# Mutational analysis of an antibody interface with the DjlA N-terminal domain

The surface covered by the antibody comprised a largely polar loop, the start of the helix following it, and patches on neighbouring helices. It belonged to a co-chaperone DjlA N-terminal domain-containing protein from Hyphomicrobiales, of which the sequence studied may be a single domain.

Target sequence: MTKSLDHHEALIYTMVTTSAVDRTMSGAELARIGEIVSHLPIFADYDANGLVDASQACGELLGSESGLDIVLDLVRSSLPMRLRETAYALALEIAAADLDVRPEETRFLELLAEALEIDMLTKSAIERGIRARNQVL

Starting antibody Fv: VH: QVQLVQSGAEVKKPGASVKVSCKASGYTLTKYMMNWMRQAPGQGLEWMGWILSNGDLNTYADKFQGRVTFTLDTSISTAYMELSRLRSDDTAVYYCARESDSRYSPLLYWGQGTLVTVSS VL: DVVMTQSPLSLPVTLGQPASISCRSSQSLRRPFGSNSLHWYLQKPGQSPQLLIYLASNRFSGVPDRFSGSGSGTDFTLKISRVEAEDVGVYYCMQNLFFLSTFGQGTKLEIK

Here is the predicted structure of the unmutated complex.
């Protein structure tokens, strides 16, 4: 039986993995994901009461042998093509919320872009947009 | 300068409820997970769950699901743990603890503990 | 659920001698890029627990360098190179893999 996620779960797994690939997710990072789920239009029909359970399920997979590969495969197979860019953008937004993007987050973002087949122009455009949004004087 | 100050000891009868408070200072209550633990006399630490926001972001250990409720009152920077249908084996010291500032989230700041005694 | 098993549960030690405490988890605590979500606490008599070691091997600020942690995956060890009187108490390992935490049973260290 092939395991699959709906598109909400796939986006949540993407955000959770970005935060938690080499550490336990902090309260601040979970709160950020909660804000995205509450306000972003793609989540308008999502029952936000399921967020903690979905995040825990993702975390459990990440703790298993080959867990990162399993999560990347689930996200790739579960997302419609047009949402692959959305997943990358959300991952980058979560990574940027940590003040600095850490090496492990950069590594995950590269693996994610490869798994979702995000071309270099699209990847660069998303990165430029997120950087522009987070500029400070 | 982060401090967690808990309410005083309580004596309860079986079947009652208890609500332990944990007043936080030195940070914004909803920015960090507040964890609750307990420790029965002569026994080890037992994790009960955490809360980040009322009604949305919280979890309870399976053993306590259905009997424990965590809440926050941000206006007075205070977290609460309420345990219902108390039994004698709920006699324990109850602790609140906040996750660290670091992204690795070990429990760093602990309250002083609140003894709850359940006896007839 | 992740089960944490400590040994020994009681550890009498002569002052100045080394001590070693083992912690084993029922599943791997290793994160995809190599860190382990395992922490060590000391609860001194009459006090709240205090953090000693985080992520298996990192001493928390102010913890004496006679404390060291090691291990990966499912097997972890806390070592005290020379036990001092102030080290008396109960030592706990704790895992916090993704929103759920579990403590080991505790190891009571006593001076004999």
């Amino acid at each position: 039986m092939t395991k699959s996620l709906d598109h909400h779960e796939a986006l949540i797994y993407t955000m959770v993995t970005t935060s938690a690939v080499d550490r336990t997710m902090s309260g601040a990072e979970l709160a950020r994901i909660g804000e995205i789920v509450s306000h972003l239009p793609i989540f308008a029909d999502y029952d936000a009461n399921g967020l903690v359970d979905a995040s825990q399920a993702c975390g459990e997979l990440l703790g298993s042998e080959s867990g990162l590969d399993i999560v990347l495969d689930l996200v790739r197979s579960s997302l419609p093509m047009r949402l692959r860019e959305t997943a990358y953008a959300l991952a980058l937004e979560i990574a940027a919320a940590d003040l600095d993007v850490r090496p492990e987050e950069t590594r995950f973002l590269e693996l994610l872009a490869e798994a979702l087949e995000i071309d270099m122009l699209t990847k660069s455009a998303i990165e430029r947009g997120i950087r522009a949004r987070n500029q400070v004087l | 300068q982060v401090q967690l100050v808990q309410s005083g000891a309580e004596v309860k009868k079986p079947g009652a409820s208890v609500k332990v408070s944990c007043k936080a200072s030195g940070y914004t209550l909803t920015k960090y997970m507040m964890n609750w633990m307990r420790q029965a006399p002569g026994q080890g630490l037992e994790w009960m769950g955490w809360i980040l926001s009322n009604g949305d972001l919280n979890t309870y250990a399976d053993k306590f699901q259905g009997r424990v409720t965590f809440t926050l009152d941000t206006s007075i920077s205070t977290a609460y743990m309420e345990l219902s249908r108390l039994r004698s084996d709920d006699t324990a010291v109850y602790y609140c603890a906040r996750e660290s500032d670091s992204r690795y989230s070990p429990l760093l700041y602990w309250g002083q503990g609140t003894l709850v005694t359940v006896s007839s | 659920d992740v089960v944490m098993t400590q040994s020994p549960l009681s550890l009498p030690v002569t002052l100045g001698q080394p001590a070693s405490i083992s912690c084993r988890s029922s599943q791997s605590l290793r994160r995809p890029f190599g860190s382990n979500s395992l922490h060590w606490y000391l609860q001194k008599p009459g006090q709240s627990p205090q953090l000693l070691i985080y992520l298996a091997s990192n001493r928390f600020s102010g913890v004496p360098d006679r404390f060291s942690g090691s291990g990966s995956g499912t097997d972890f060890t806390l070592k005290i190179s020379r036990v001092e009187a102030e080290d008396v108490g109960v030592y706990y390992c704790m895992q916090n893999l993704f929103f759920l935490s579990t403590f080991g049973q505790g190891t009571k260290l006593e001076i004999k």

All structures and effects on binding were computed rather than measured, with designs judged by a model's score for the interface. Each design was built from, and compared with, the best one so far, termed the incumbent. Antibody residues are labelled heavy or light and numbered sequentially along each chain.

## The helix start and the loop's hydrophobic flank

The first design, heavy Glu99Leu, had a far lower predicted affinity than the starting antibody. This CDR-H3 glutamate had formed a hydrogen bond with the backbone of target Gly27, at the start of a helix. Exposed backbone amides at such sites suit a carboxylate, and leucine probably failed to satisfy them, although the mutant could not be placed reliably on the target.

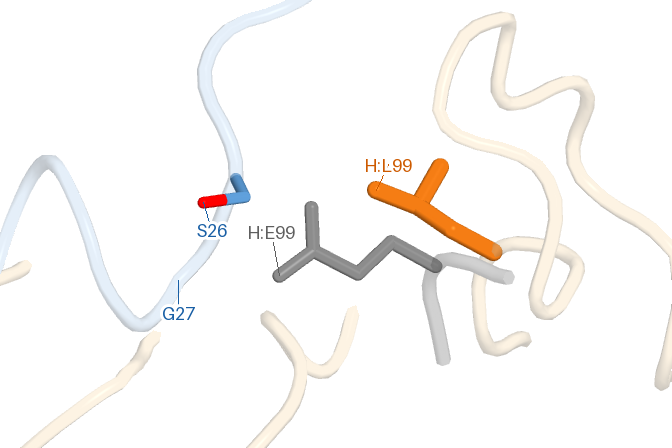
Heavy Glu99Leu, with the old side chain in gray, the new one in orange, and target Ser26 and Gly27 in blue. Here and below, any dashes link polar atoms that lie close in one sampled model; the text counts only contacts that most of the models share.

Heavy Glu99His + light Pro32Val was strongly disfavored by the calculation. Besides removing the carboxylate, it replaced a CDR-L1 proline that had rested against target Val21 and Leu68. No dependable structure emerged, and the loss could not be apportioned between the mutations.

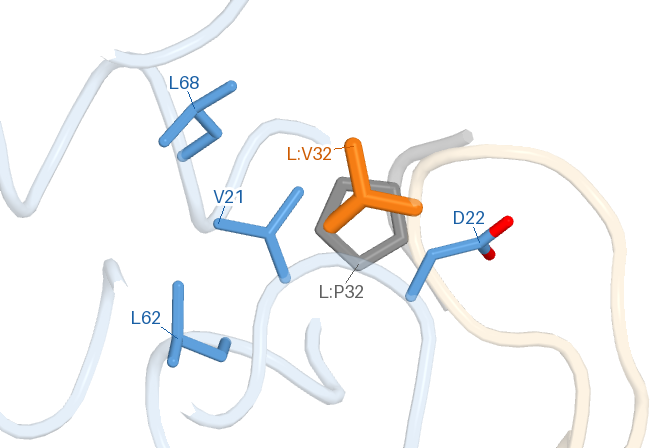
Light Pro32Val beside target Val21, Asp22, Leu62 and Leu68.

With light Pro32Ile alone, the modelled interface deteriorated sharply and the binding geometry became uncertain. Isoleucine is hydrophobic enough to suit target Val21 and Leu68, which suggested that proline supplied something more, perhaps a compact shape or a restraint on the CDR-L1 backbone.

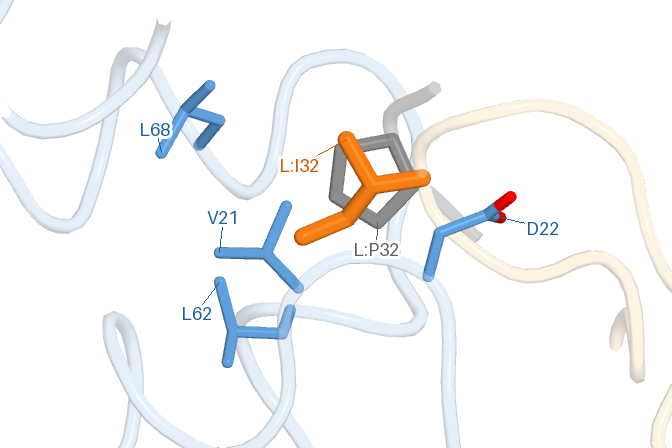
Light Pro32Ile with target Val21, Asp22, Leu62 and Leu68.

Heavy Lys31Phe + heavy Glu99His was far inferior by the score. The CDR-H1 lysine had only grazed target Gly27 and Ala28, and the new contacts could not be established. Every design lacking heavy Glu99 had thus fared badly, implicating its hydrogen bond, though the phenylalanine may also have contributed.

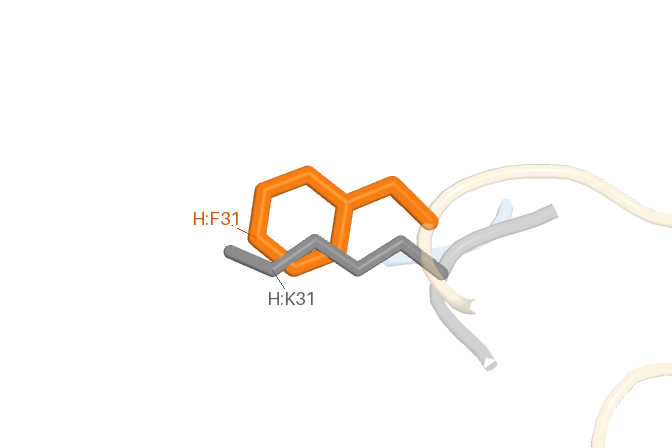
Heavy Lys31Phe, with no target residue near enough to be drawn.

Heavy Leu52Phe was predicted to diminish binding greatly. In CDR-H2, the leucine had fitted against target Gly27, Leu30 and Ala31, where small side chains allow a close approach to the helix. A rigid ring may have been too bulky there, but no trustworthy complex was available to confirm this.

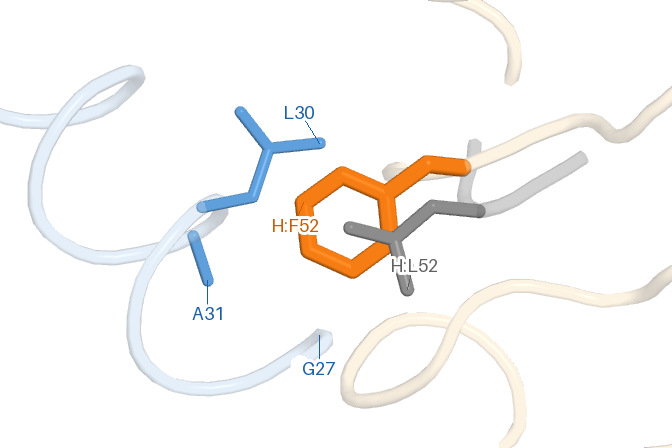
Heavy Leu52Phe next to target Gly27, Leu30 and Ala31.

## The helical surface around target Leu30 and Gln56

Light Phe99Leu gave a higher predicted affinity and replaced the starting antibody as the incumbent. The CDR-L3 phenylalanine had spanned target Met25, Leu30, Ser55 and Gln56. Leucine kept only the contacts with Ser55 and Gln56, but its backbone gained a hydrogen bond to the latter, against which light Leu100 also settled. The smaller side chain plausibly let the CDR sit more comfortably on this helix.

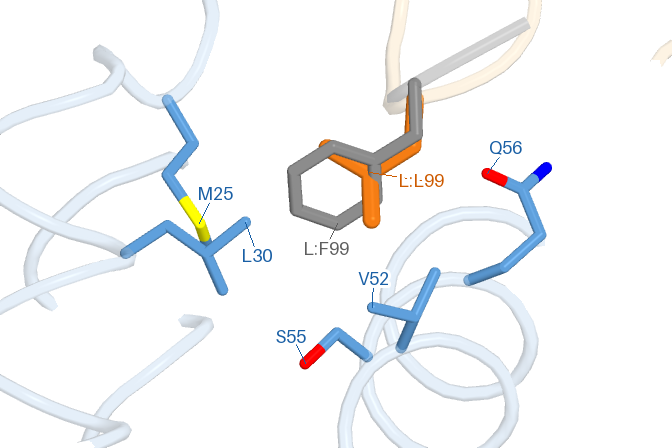
Light Phe99Leu among target Met25, Leu30, Val52, Ser55 and Gln56.

On this background, heavy Leu57Ile was heavily disfavored by the calculation. The CDR-H2 leucine had lain against target Leu30, whereas the mutant yielded no reliable arrangement. Since these side chains are isomers, shape was the likely cause: isoleucine branches nearer the backbone.

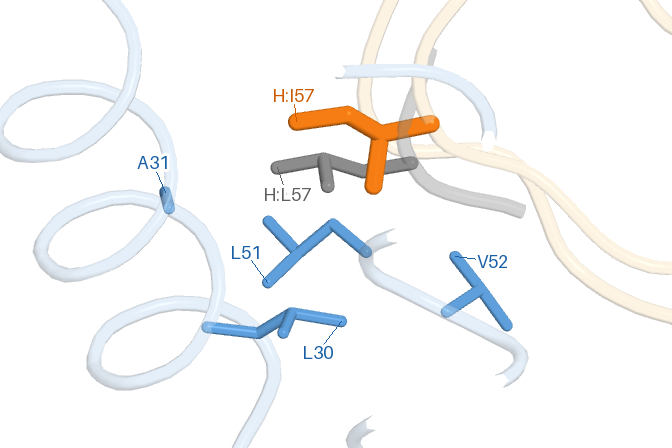
Heavy Leu57Ile near target Leu30, Ala31, Leu51 and Val52.

## The target loop beneath CDR-L1

Light Arg31Gly left predicted affinity essentially unchanged and was not retained. The arginine had lain along target Val21, Asp22 and Arg23, hydrogen-bonding to Thr24 and the backbones of Ala20 and Arg23. Glycine scarcely reached this loop. Target Arg23 lost contact with heavy Tyr104 and the similarly charged heavy Arg103, and bonded instead to the backbones of light Ser28 and Arg30. This rearrangement may have offset the missing side chain.

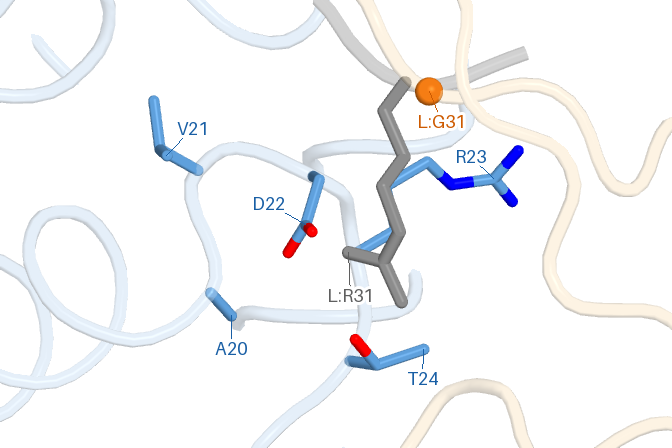
Light Arg31Gly alongside target Ala20 through Thr24.

Heavy Thr59Trp + light Phe33Asn was inferior to the incumbent by the score. The tryptophan extended a marginal contact with target Val52 into packing against Val52, Asp53 and Gln56. The asparagine made hydrogen bonds with the backbones of target Val21 and Asp22, and heavy Arg103 gained a salt bridge to that aspartate. However, the phenylalanine's contacts with target Leu68, Arg107, Phe108 and Leu111 disappeared. Uncovering this largely hydrophobic patch probably outweighed the gains, although neither mutation was tested alone.

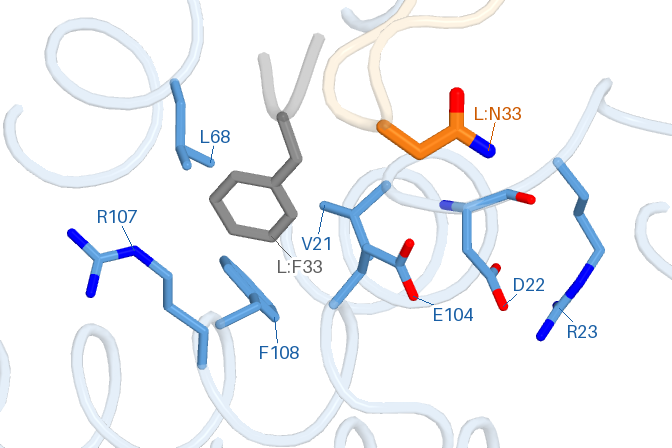
Light Phe33Asn with target residues including Val21, Asp22, Leu68, Glu104, Arg107 and Phe108.

Light Arg31Phe was predicted to boost binding and was carried forward. The ring lay across target Val21 through Thr24 without the arginine's hydrogen bonds. Nearby, light Ser37 bonded to target Thr24 and light Phe33 made a backbone bond with target Val21, while light Gly34 and Ser35 lost theirs to target Asp22. Together with the neutral glycine result, this suggested that arginine's polar contacts were replaceable and that a broad, uncharged face suited the loop better.

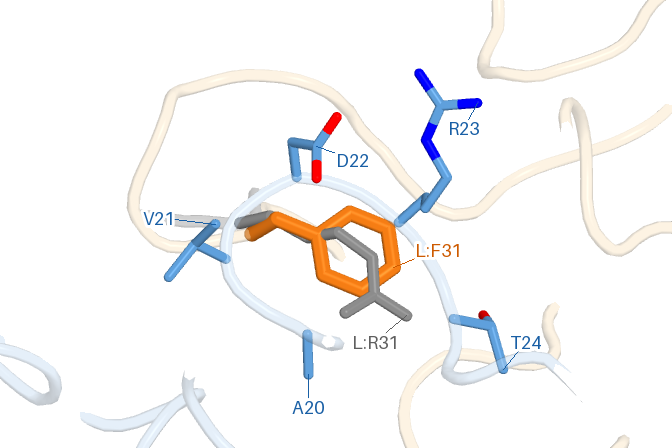
Light Arg31Phe alongside target Ala20 through Thr24.

## The helices facing CDR-H2 and CDR-L3

Heavy Gly55Phe + light Leu99Ile made the modelled interface deteriorate severely. The glycine had brushed target Asn49, and the phenylalanine found no lasting partner. Isoleucine preserved the leucine's contact with target Gln56, but heavy Trp50 parted from target Val52, and light Pro32 from target Leu62. Either reduced backbone freedom or altered branching could have shifted the antibody.

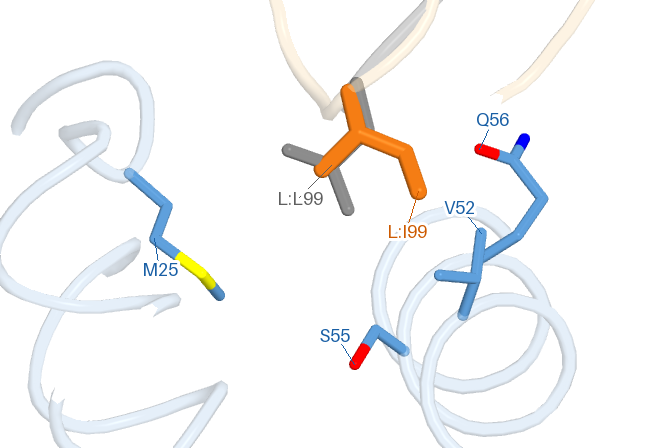
Light Leu99Ile beside target Met25, Val52, Ser55 and Gln56.

For heavy Leu57His, predicted affinity was much lower. Histidine still met target Leu30 and also reached Leu51, yet heavy Met33 lost target Leu30, light Phe31 lost target Val21, and light Phe33 lost target Phe108. Polarity alone could not account for this position's sensitivity, since isoleucine had also fared badly. Leucine's particular shape appeared to matter.

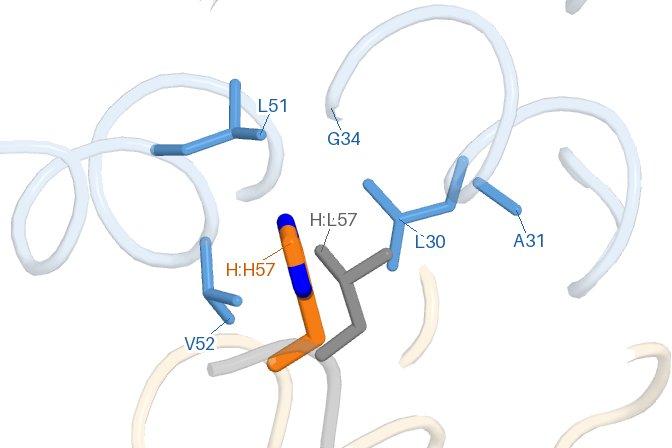
Heavy Leu57His with target Leu30, Ala31, Gly34, Leu51 and Val52.

## Contacts of CDR-H3 and CDR-L3

Heavy Ser100Leu + heavy Tyr104Asn was favored by the calculation and became the incumbent. Heavy position 100 had no persistent target contact before or after. The tyrosine had only skimmed target Arg23, whereas asparagine, a compact hydrogen-bond acceptor, bonded to it. Light Leu55 also met that arginine, and heavy Glu99 and Ser102 engaged target Ser26. The new bond offered the most direct explanation, but the leucine might have helped by reshaping CDR-H3.

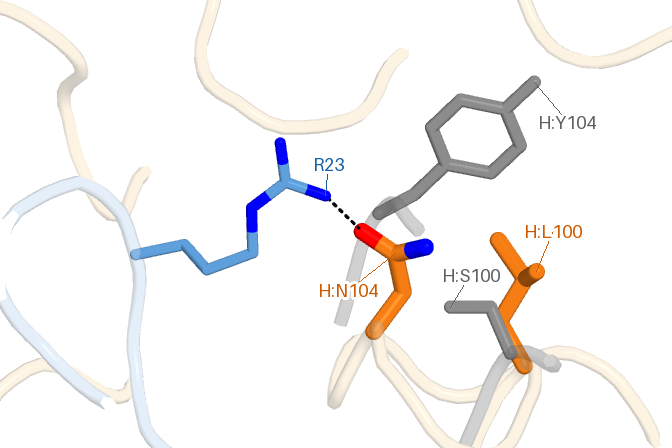
Heavy Ser100Leu + heavy Tyr104Asn with target Arg23.

Heavy Ser105Ala + light Phe98Leu was about level with the incumbent by the score and was set aside. Alanine maintained the contact with target Thr24, while leucine kept those with target Gly59 and Glu60 and added a backbone hydrogen bond to Gln56. Heavy Met33 lost target Leu30. Both positions seemed tolerant of smaller side chains, unless opposing effects had cancelled.

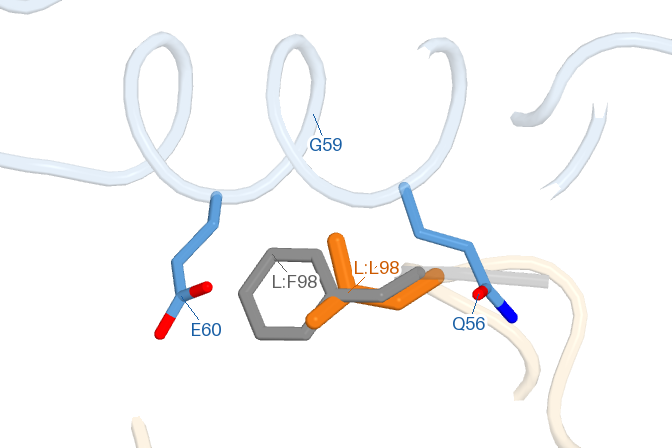
Light Phe98Leu near target Gln56, Gly59 and Glu60.

Heavy Leu52Phe + light Leu99Tyr was predicted to diminish binding severely. Tyrosine reached beyond target Gln56 to Thr24, Met25 and Ser55. The phenylalanine kept target Gly27 and Ala31 but lost Leu30, as did heavy Met33. Because heavy Leu52Phe had been very damaging alone, the tyrosine's own effect remained unresolved.

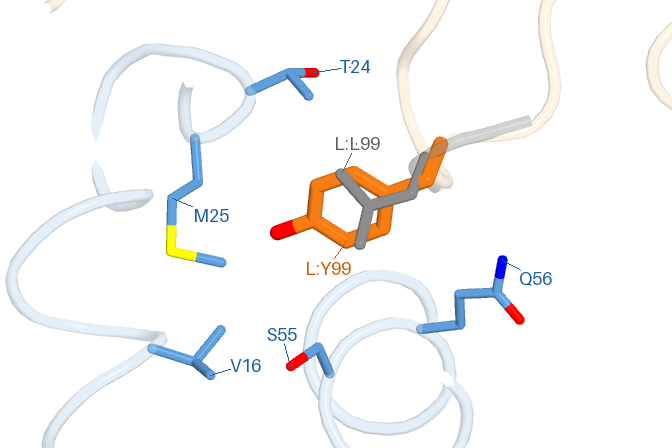
Light Leu99Tyr among target Val16, Thr24, Met25, Ser55 and Gln56.

## The interface as a whole

The best design combined heavy Ser100Leu + heavy Tyr104Asn + light Arg31Phe + light Phe99Leu. Its predicted affinity was far higher than that of the starting antibody, and its interface was modelled with confidence.

Final sequence: VH: QVQLVQSGAEVKKPGASVKVSCKASGYTLTKYMMNWMRQAPGQGLEWMGWILSNGDLNTYADKFQGRVTFTLDTSISTAYMELSRLRSDDTAVYYCARELDSRNSPLLYWGQGTLVTVSS VL: DVVMTQSPLSLPVTLGQPASISCRSSQSLRFPFGSNSLHWYLQKPGQSPQLLIYLASNRFSGVPDRFSGSGSGTDFTLKISRVEAEDVGVYYCMQNLFLLSTFGQGTKLEIK

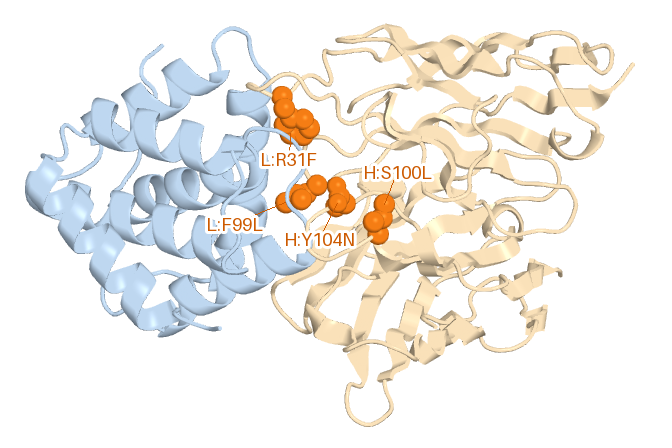
The final complex, with the target in pale blue, the antibody in pale orange, and side chains differing from the start as orange spheres.

Along the target loop, the predictions favored an aromatic face at light 31, proline at light 32, and probably phenylalanine at light 33 to cover the patch around target Leu68. They also favored a small polar partner for target Arg23 at heavy 104, tested only alongside heavy Leu100. On the helices, they favored a carboxylate at heavy 99 for the backbone of target Gly27, leucines at heavy 52 and 57 around target Leu30, and leucine over phenylalanine at light 99 beside target Gln56.

The calculations argued against removing that carboxylate or proline, placing rings at heavy 52 or 57, or moving the branch point at heavy 57. Additional contacts did not reliably raise predicted affinity, particularly when established hydrophobic packing was lost in exchange.